# Design review: a minibinder for a MobA-like NTP transferase domain

Target, a MobA-like NTP transferase domain-containing protein from Hyphomicrobiales: MTAALVLAGTRKGGDQLAEFAGVSHKALIPVGGEPMLERVVHALKESGRVDRIVVSINRPKLVTMPGVEVIRSARTLSESVIDGLRTTGGPTLITTADHALLEPEWVRYFMDHRPAKDVVIGVARAEIVMAAAPDTKRTFIKLADAAYSGCNLFHLDNVDAEHAIGLWREFEQLRKKPLKMLHKLGPSAILAYAMGRLTVARVIAEVERIGGLTAGVVEMPFGRAAIDVDKPEDLILVRRLVEAA

Starting minibinder, 64 residues: MTFEELQAMDPEEMIKNIAKIAFPDGISEKEAKKKFKDFLKGIFNFLFKPPSSQLKDVDDDFNQ

Folding the sequences together gives this model.
Amino acid sequence: MTAALVLAGTRKGGDQLAEFAGVSHKALIPVGGEPMLERVVHALKESGRVDRIVVSINRPKLVTMPGVEVIRSARTLSESVIDGLRTTGGPTLITTADHALLEPEWVRYFMDHRPAKDVVIGVARAEIVMAAAPDTKRTFIKLADAAYSGCNLFHLDNVDAEHAIGLWREFEQLRKKPLKMLHKLGPSAILAYAMGRLTVARVIAEVERIGGLTAGVVEMPFGRAAIDVDKPEDLILVRRLVEAA
Amino acid sequence: MTFEELQAMDPEEMIKNIAKIAFPDGISEKEAKKKFKDFLKGIFNFLFKPPSSQLKDVDDDFNQ
Repeated sequence: MTAALVLAGTRKGGDQLAEFAGVSHKALIPVGGEPMLERVVHALKESGRVDRIVVSINRPKLVTMPGVEVIRSARTLSESVIDGLRTTGGPTLITTADHALLEPEWVRYFMDHRPAKDVVIGVARAEIVMAAAPDTKRTFIKLADAAYSGCNLFHLDNVDAEHAIGLWREFEQLRKKPLKMLHKLGPSAILAYAMGRLTVARVIAEVERIGGLTAGVVEMPFGRAAIDVDKPEDLILVRRLVEAA
Repeated sequence: MTFEELQAMDPEEMIKNIAKIAFPDGISEKEAKKKFKDFLKGIFNFLFKPPSSQLKDVDDDFNQ
């Protein structure tokens, strides 16, 4: 009974990666001979964990594959997510079109291990990511328990569009003002991080406090789950990984 | 100094005082801002991995 929302919108001014790859849109960049968007949708379908797939994209006519609903993305990521949640109308699995390595087993693992929380995030330890893709230029956050990266897998439950509007609009504005964001996060968390004592549990507690919601994580045992395609080096890496399989 | 006192400061003053506590051997304002900007990028990548353009917006705000 979970819908999937695939975020495929690009920001204004075009997409340099799409230009590098010689295609009209980032979501259409082929990996292993298949557009990245199609790889993501196929993995979601084969997972057996979603019964609807909604694609949010700034150029809806580019989506020609069957078995998906397509909506026009908004000018901001937050508005696109809100519009997506209005369309899904219930519990929603969110991922991105550039999650080109996504496998059905990863979707199943995430969904089957998610705690009963309003927001659940898929993450991976840096050591597992580096073992699976040693050439990655992935950014990790170093926390007290390990270094981590997100896996672009999110589950939202009991977060209706009206609640999400307030939270995501504030978040979008705070992203542009990093000093205000740091102030909202608070001195205790910042100092703990600087002293090497900030844990995953503490980060989640801060998310819950700031968002007024419950949150959790799934530690993904798949190192490639943290890899998406954003820069030319990512595309080269991902194409190589797919060909070596 | 208490966390309540730090929280009551304006954001820039709060960050300066946290930097003094965290780096007692001294750190330039530029280096401190970079470390905390990198922390925010890491947090965003951990919680919700946005497109690169969103992370670029964070960089631009710090440089302004």

The binder's first two helices lie against the target's helical surface from Leu179 to Leu191. Helix 3 meets a hydrophobic patch that includes target Ile141, Met181 and Val203. The following loop and helix 4 reach charged target residues such as Arg138, Arg175 and Asp228, ending beside Pro178. All structures and binding effects described here are computed, not measured.

## The His183 edge and the loop after helix 3

Carrying valine in place of Pro11 and asparagine in place of Ser52, the modelled complex appears about as stable as the starting one. Val11, in helix 2, covers target Leu179 and His183 as proline does, so either small nonpolar residue seems adequate. In helix 4, Asn52 trades a hydrogen bond to target Asp230 for contact with Lys231. Neither change is kept.

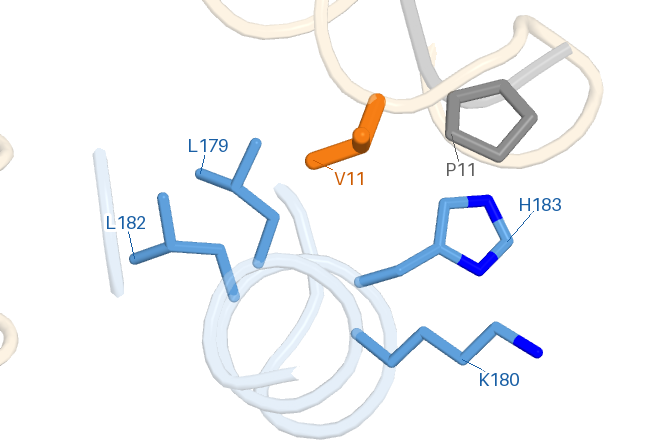
Valine (orange) in place of Pro11 (gray), with target Leu179, Lys180, Leu182 and His183 in blue. Throughout, dashed lines are the polar contacts of just the one model drawn; a bond that most other predictions lack is treated as absent in the text.

Valine in place of Gln7 with isoleucine in place of Lys49 is predicted to be unfavorable. In helix 1, Val7 loses glutamine's side-chain hydrogen bonds to target His183. In the loop, Ile49 gives up the salt bridge to target Asp228 and turns toward Leu77, Phe154 and Trp168. Either change could be responsible, and both are dropped.

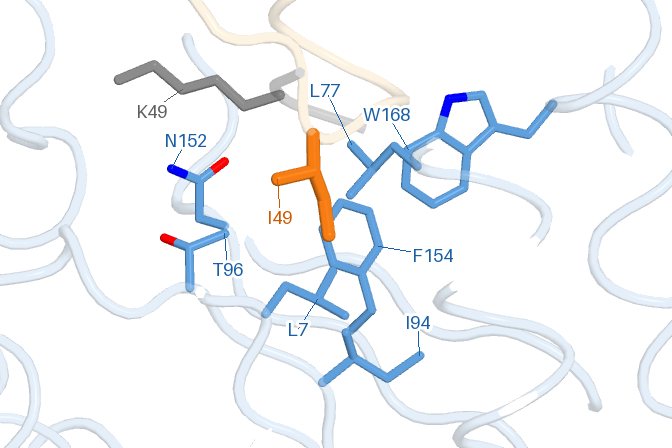
Isoleucine in place of Lys49, with target Leu77, Thr96, Phe154 and Trp168.

For leucine in place of Met14, the model expects binding to fall sharply. This helix 2 methionine rests against target His183 and Pro187, whereas leucine only grazes the surface and the binder shifts. A flexible, unbranched chain probably fits here in a way that a branched one cannot. Met14 stays.

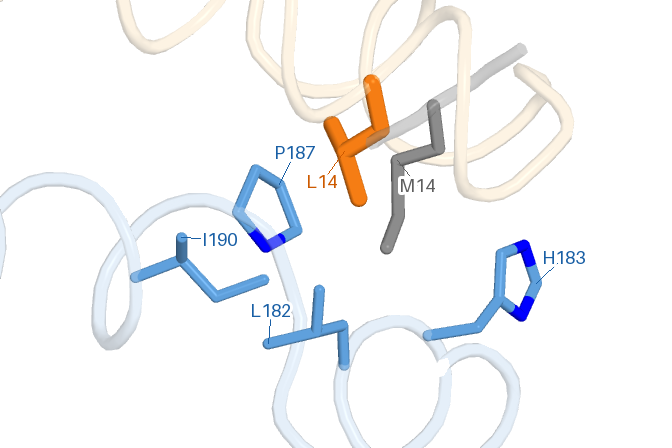
Leucine in place of Met14, with target Leu182, His183, Pro187 and Ile190.

The model says aspartate in place of Gln7 with phenylalanine in place of Lys49 leaves the interface about as strong as before. The side-chain bonds to target His183 and the Asp228 salt bridge disappear again, while Phe49 meets target Trp168. Those polar contacts may be dispensable, or aromatic packing may offset their loss. The start remains the best design so far.

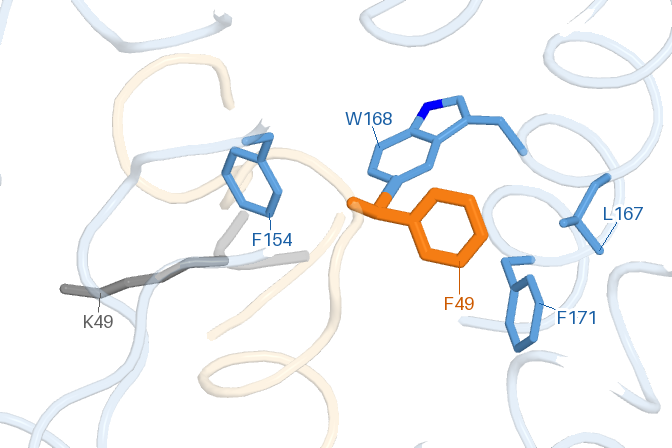
Phenylalanine in place of Lys49, with the old binder laid onto the new pose near target Phe154, Trp168 and Phe171.

## Around Ala194 and Met181

Tyrosine in place of Ala22 with glutamate in place of Ser53 puts predicted binding far below the best design so far. Tyr22, in helix 2, hydrogen-bonds to the backbone of target Ala194, which alanine hardly reaches. Glu53, in helix 4, turns a hydrogen bond with target Arg11 into a salt bridge. These gains do not explain the result, though binder Met14 losing target Pro187 may contribute. Both changes are dropped.

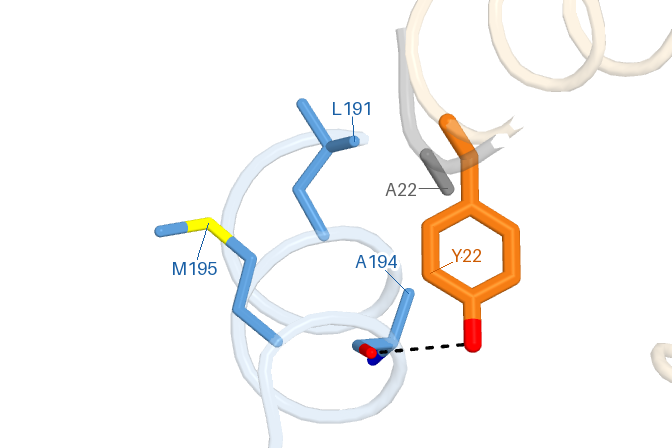
Tyrosine in place of Ala22, with target Leu191, Ala194 and Met195.

When isoleucine in place of Phe44 and glycine in place of Lys49 are modelled, the complex's stability is essentially unaffected. Position 44, in helix 3, loses most of its packing against target Phe171, Arg175 and Met181, and glycine cannot form the salt bridge. The binder shifts, bringing its Pro50 against target Arg138 and Asp228, which may compensate. The starting design stands.

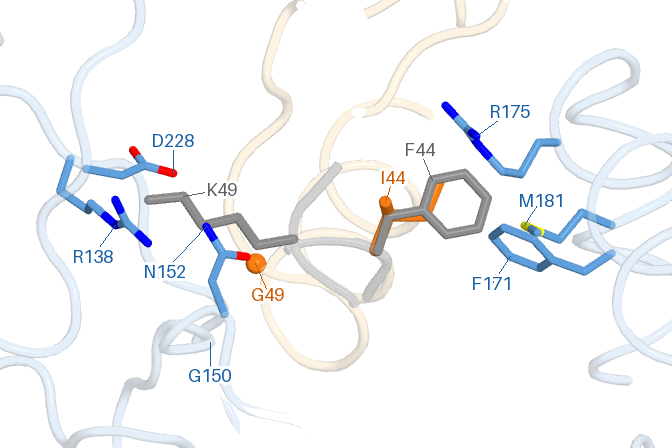
Glycine in place of Lys49 and isoleucine in place of Phe44, with target Arg138, Phe171, Met181 and Asp228.

Carrying methionine in place of Gln7 and isoleucine in place of Leu40, the modelled complex appears far less stable. Met7 loses the side-chain bonds to target His183, and Ile40, in helix 3, keeps target Pro178 and Leu182 but loses Met181. The Asp7 mutant sheds the same bonds at no net cost, so suspicion falls on Ile40, whose branching near the backbone suits helices less well. Neither change is tested alone, and neither is kept.

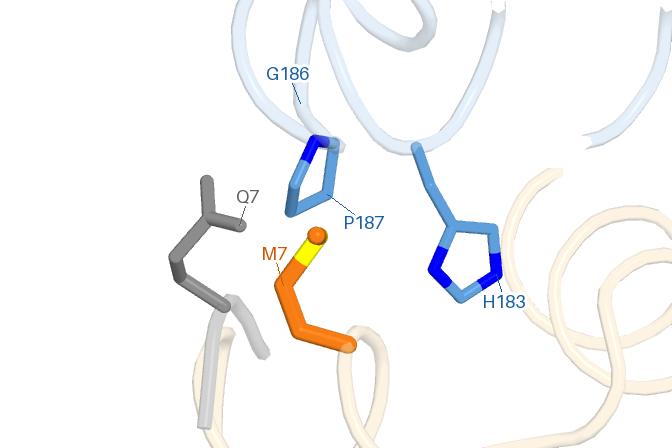
Methionine in place of Gln7, with target His183, Gly186 and Pro187.

Leucine in place of Ile15 with valine in place of Lys35 is predicted to be favorable. Leu15, in helix 2, touches target Leu182 and Ile190 just as isoleucine does. Val35, in helix 3, settles against target Tyr193 and Ala194, where lysine has no lasting contact. Either the added packing or leucine's greater helix preference could account for the gain. This mutant becomes the best design so far.

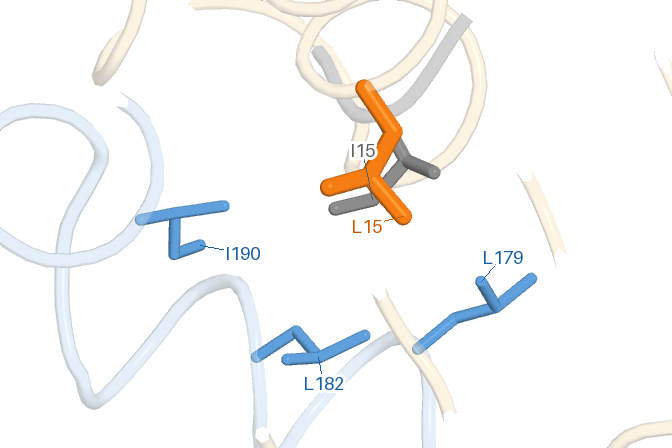
Leucine in place of Ile15, with target Leu179, Leu182 and Ile190.

## The Pro178 corner and the end of helix 3

For phenylalanine in place of Asp61, the model expects binding to rise. The helix 4 aspartate touches target Pro178, while the ring covers both Pro178 and Leu179. This nonpolar patch plausibly prefers a hydrophobic partner to a charge that is costly to shield from water. Phe61 is carried forward.

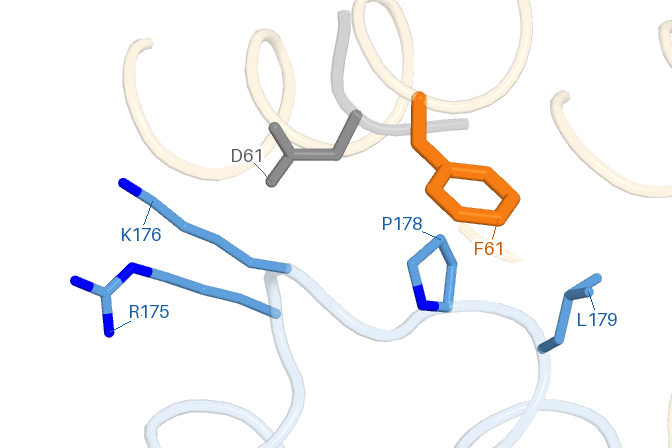
Phenylalanine in place of Asp61, with target Lys176, Pro178 and Leu179.

The model says valine in place of both Phe23 and Phe62 greatly weakens the interface. Phe23, in the loop after helix 2, reaches target Ala194, and Phe62, in helix 4, reaches target Pro178 and Leu179. Neither valine holds a contact, probably because it is too short. The two losses cannot be separated, and both rings stay.

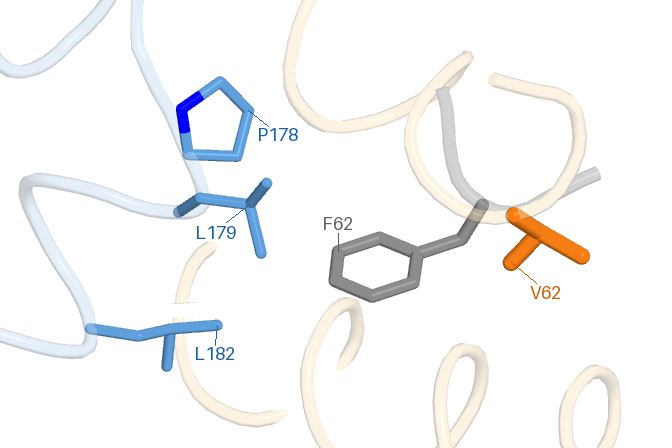
Valine in place of Phe62, with target Pro178, Leu179 and Leu182.

Methionine in place of both Asp38 and Leu47, in helix 3, ranks below the best design so far in predicted binding. Position 38 only brushes target Tyr193 either way. Met47 keeps target Val207 and adds Ile121, but nearby packing rearranges: binder Phe48 trades target Leu167 for Phe171, from which binder Pro50 and Gln54 withdraw. That disturbance may outweigh the added reach. Neither change is kept.

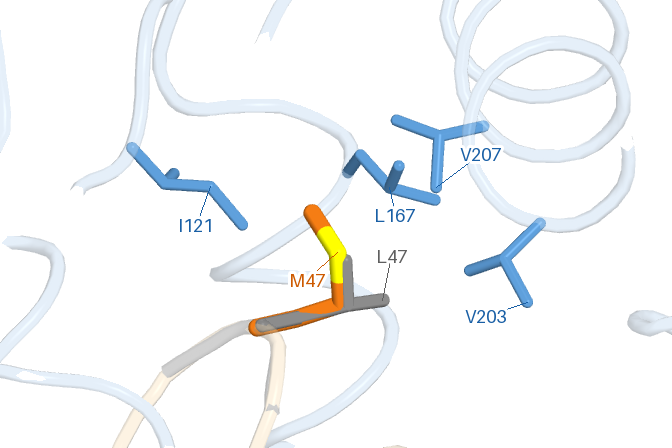
Methionine in place of Leu47, with target Ile121, Leu167, Val203 and Val207.

When leucine in place of Phe44 and methionine in place of Gln54 are modelled, the complex is stabilized. Leu44 preserves the ring's contacts with target Phe171 and Met181. Met54, in helix 4, keeps target Arg175 and exchanges Phe171 for Trp168 and Met181. A nonpolar chain may suit those neighbors better than an amide, though the credit belongs to the pair. Both are carried forward.

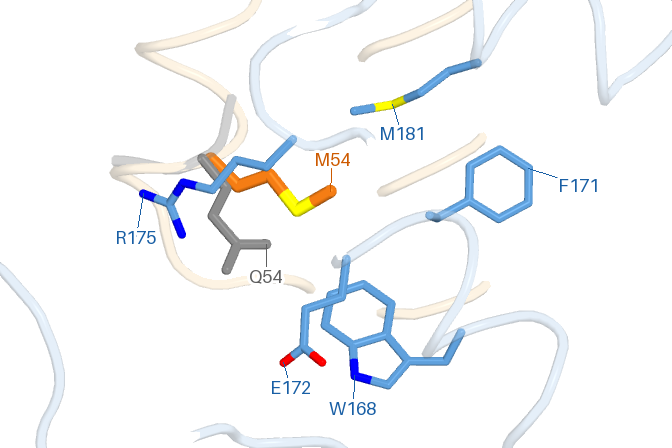
Methionine in place of Gln54, with target Trp168, Phe171, Arg175 and Met181.

## The Leu182 to Ala194 face and the Asp228 rim

Carrying lysine in place of Val35, the modelled complex appears about as stable as the best design so far. This reversal removes most of the packing against target Tyr193 and Ala194. That suggests Leu15 supplies most of the earlier paired gain, although the surrounding sequence now differs. Val35 stays.

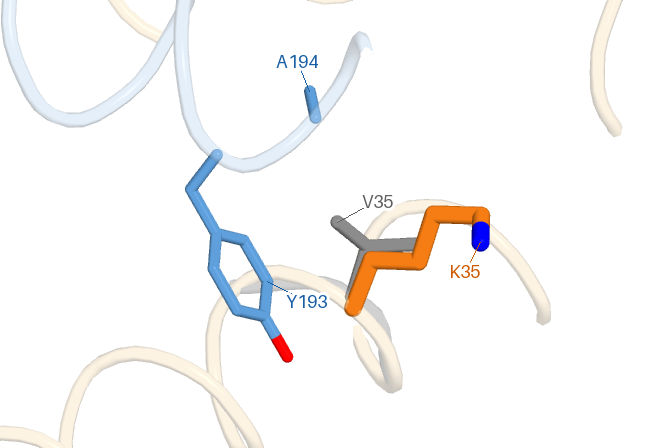
Lysine in place of Val35, with target Tyr193 and Ala194.

Leucine in place of Phe3 has no clear effect on predicted binding. The smaller helix 1 residue still covers target Pro187 and Ser188 but misses Leu191. Binder Ile18 and Ile21 also cover that leucine, which may make the ring's reach redundant. Phe3 is retained.

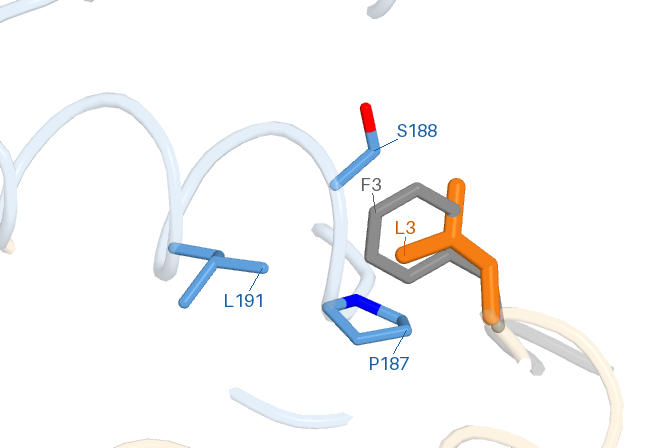
Leucine in place of Phe3, with target Pro187, Ser188 and Leu191.

For tryptophan in place of both Met14 and Pro50, the model expects binding to fall. Trp14 adds target Leu182 and Gly186 to methionine's contacts, and loop position 50 moves from target Trp168 to Phe171, Arg175 and Met181. Meanwhile binder Phe3 loses target Ser188 and Leu191, and binder Gln7 loses a bond to the target's His183 backbone. Bulk may be crowding helix 1 aside, or the loop may miss proline's rigidity. Both changes are dropped.

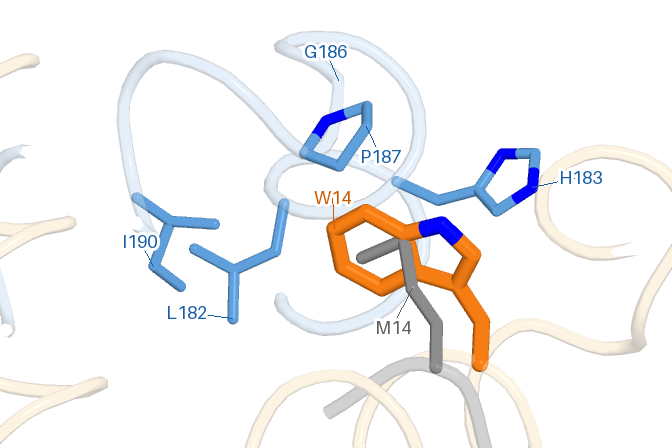
Tryptophan in place of Met14, with target Leu182, His183, Gly186 and Pro187.

The model says glycine in place of Lys49 with aspartate in place of Phe61 weakens the interface. Gly49 loses the salt bridge to target Asp228 and hydrogen bonds to Asn152 and Ala226. Asp61 keeps target Pro178 but exchanges Leu179 for Lys176. Since Phe61 helps on its own and an earlier mutant tolerates Gly49, losing the ring is the likelier cause. Neither change is kept.

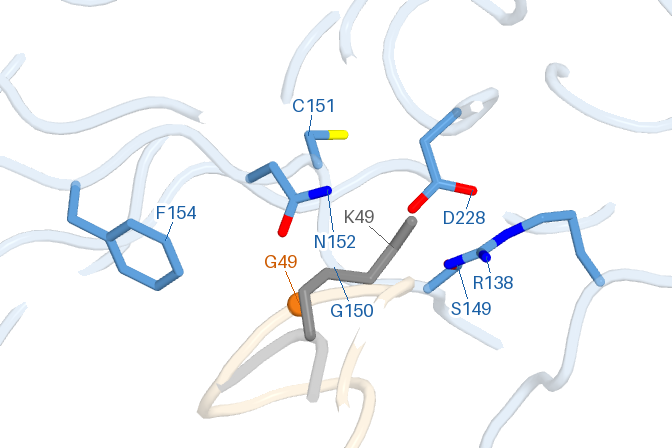
Glycine in place of Lys49, with target Arg138, Asn152, Phe154 and Asp228.

Lysine in place of Leu15 puts predicted binding far below the best design so far. Lysine leaves target Leu182 and Ile190 and lies against Leu179. Its charge is probably unwelcome on the hydrophobic spot that both leucine and isoleucine cover. Leu15 stays.

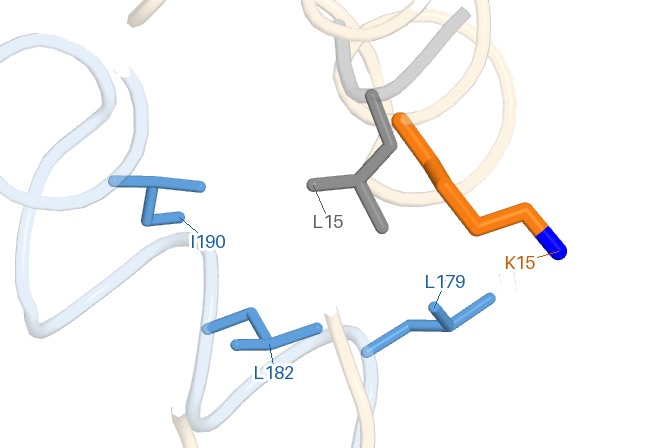
Lysine in place of Leu15, with target Leu179, Leu182 and Ile190.

## The whole interface

The best design overall differs from the start by Leu15, Val35, Leu44, Met54 and Phe61. Its predicted binding is far better than the start's, and its interface is modelled with confidence.

Final sequence: MTFEELQAMDPEEMLKNIAKIAFPDGISEKEAKKVFKDFLKGILNFLFKPPSSMLKDVDDFFNQ

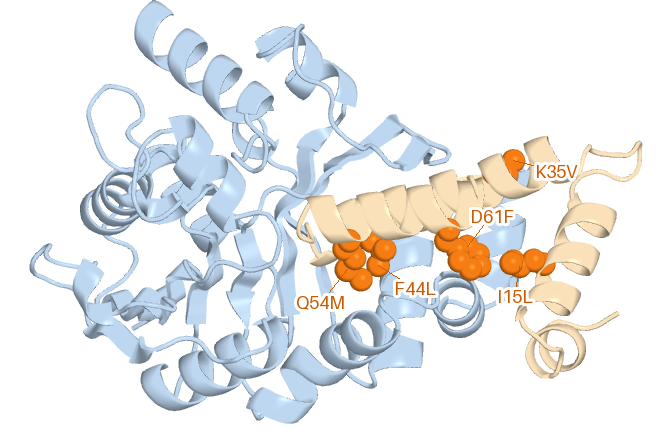
The final complex, with the target pale blue, the binder pale orange and side chains that differ from the start as orange spheres.

The predictions favor a broad hydrophobic face with closely fitted side chains. The clearest evidence supports binder Met14 against target His183 and Pro187, binder Leu15 against target Leu182 and Ile190, and binder Phe61 over target Pro178 and Leu179. Paired changes support Leu44 with Met54 near target Met181, and argue for keeping the binder's Leu40, Leu47, Phe23 and Phe62. Binder Phe39, Ile43, Phe46 and Phe48 supply further nonpolar packing, and Asn45 adds hydrogen bonds, but these positions are untested.

Binder positions 3 and 35 allow some latitude, as do 11 and 52 when changed together, while the polar contacts of Gln7 and Lys49 are expendable in some combinations. The predictions disfavor lysine at 15 and leucine at 14. With less certainty about the individual cause, they also disfavor isoleucine at 40, valine at 23 and 62, and large rings at 14 or 22, even where those rings add contacts.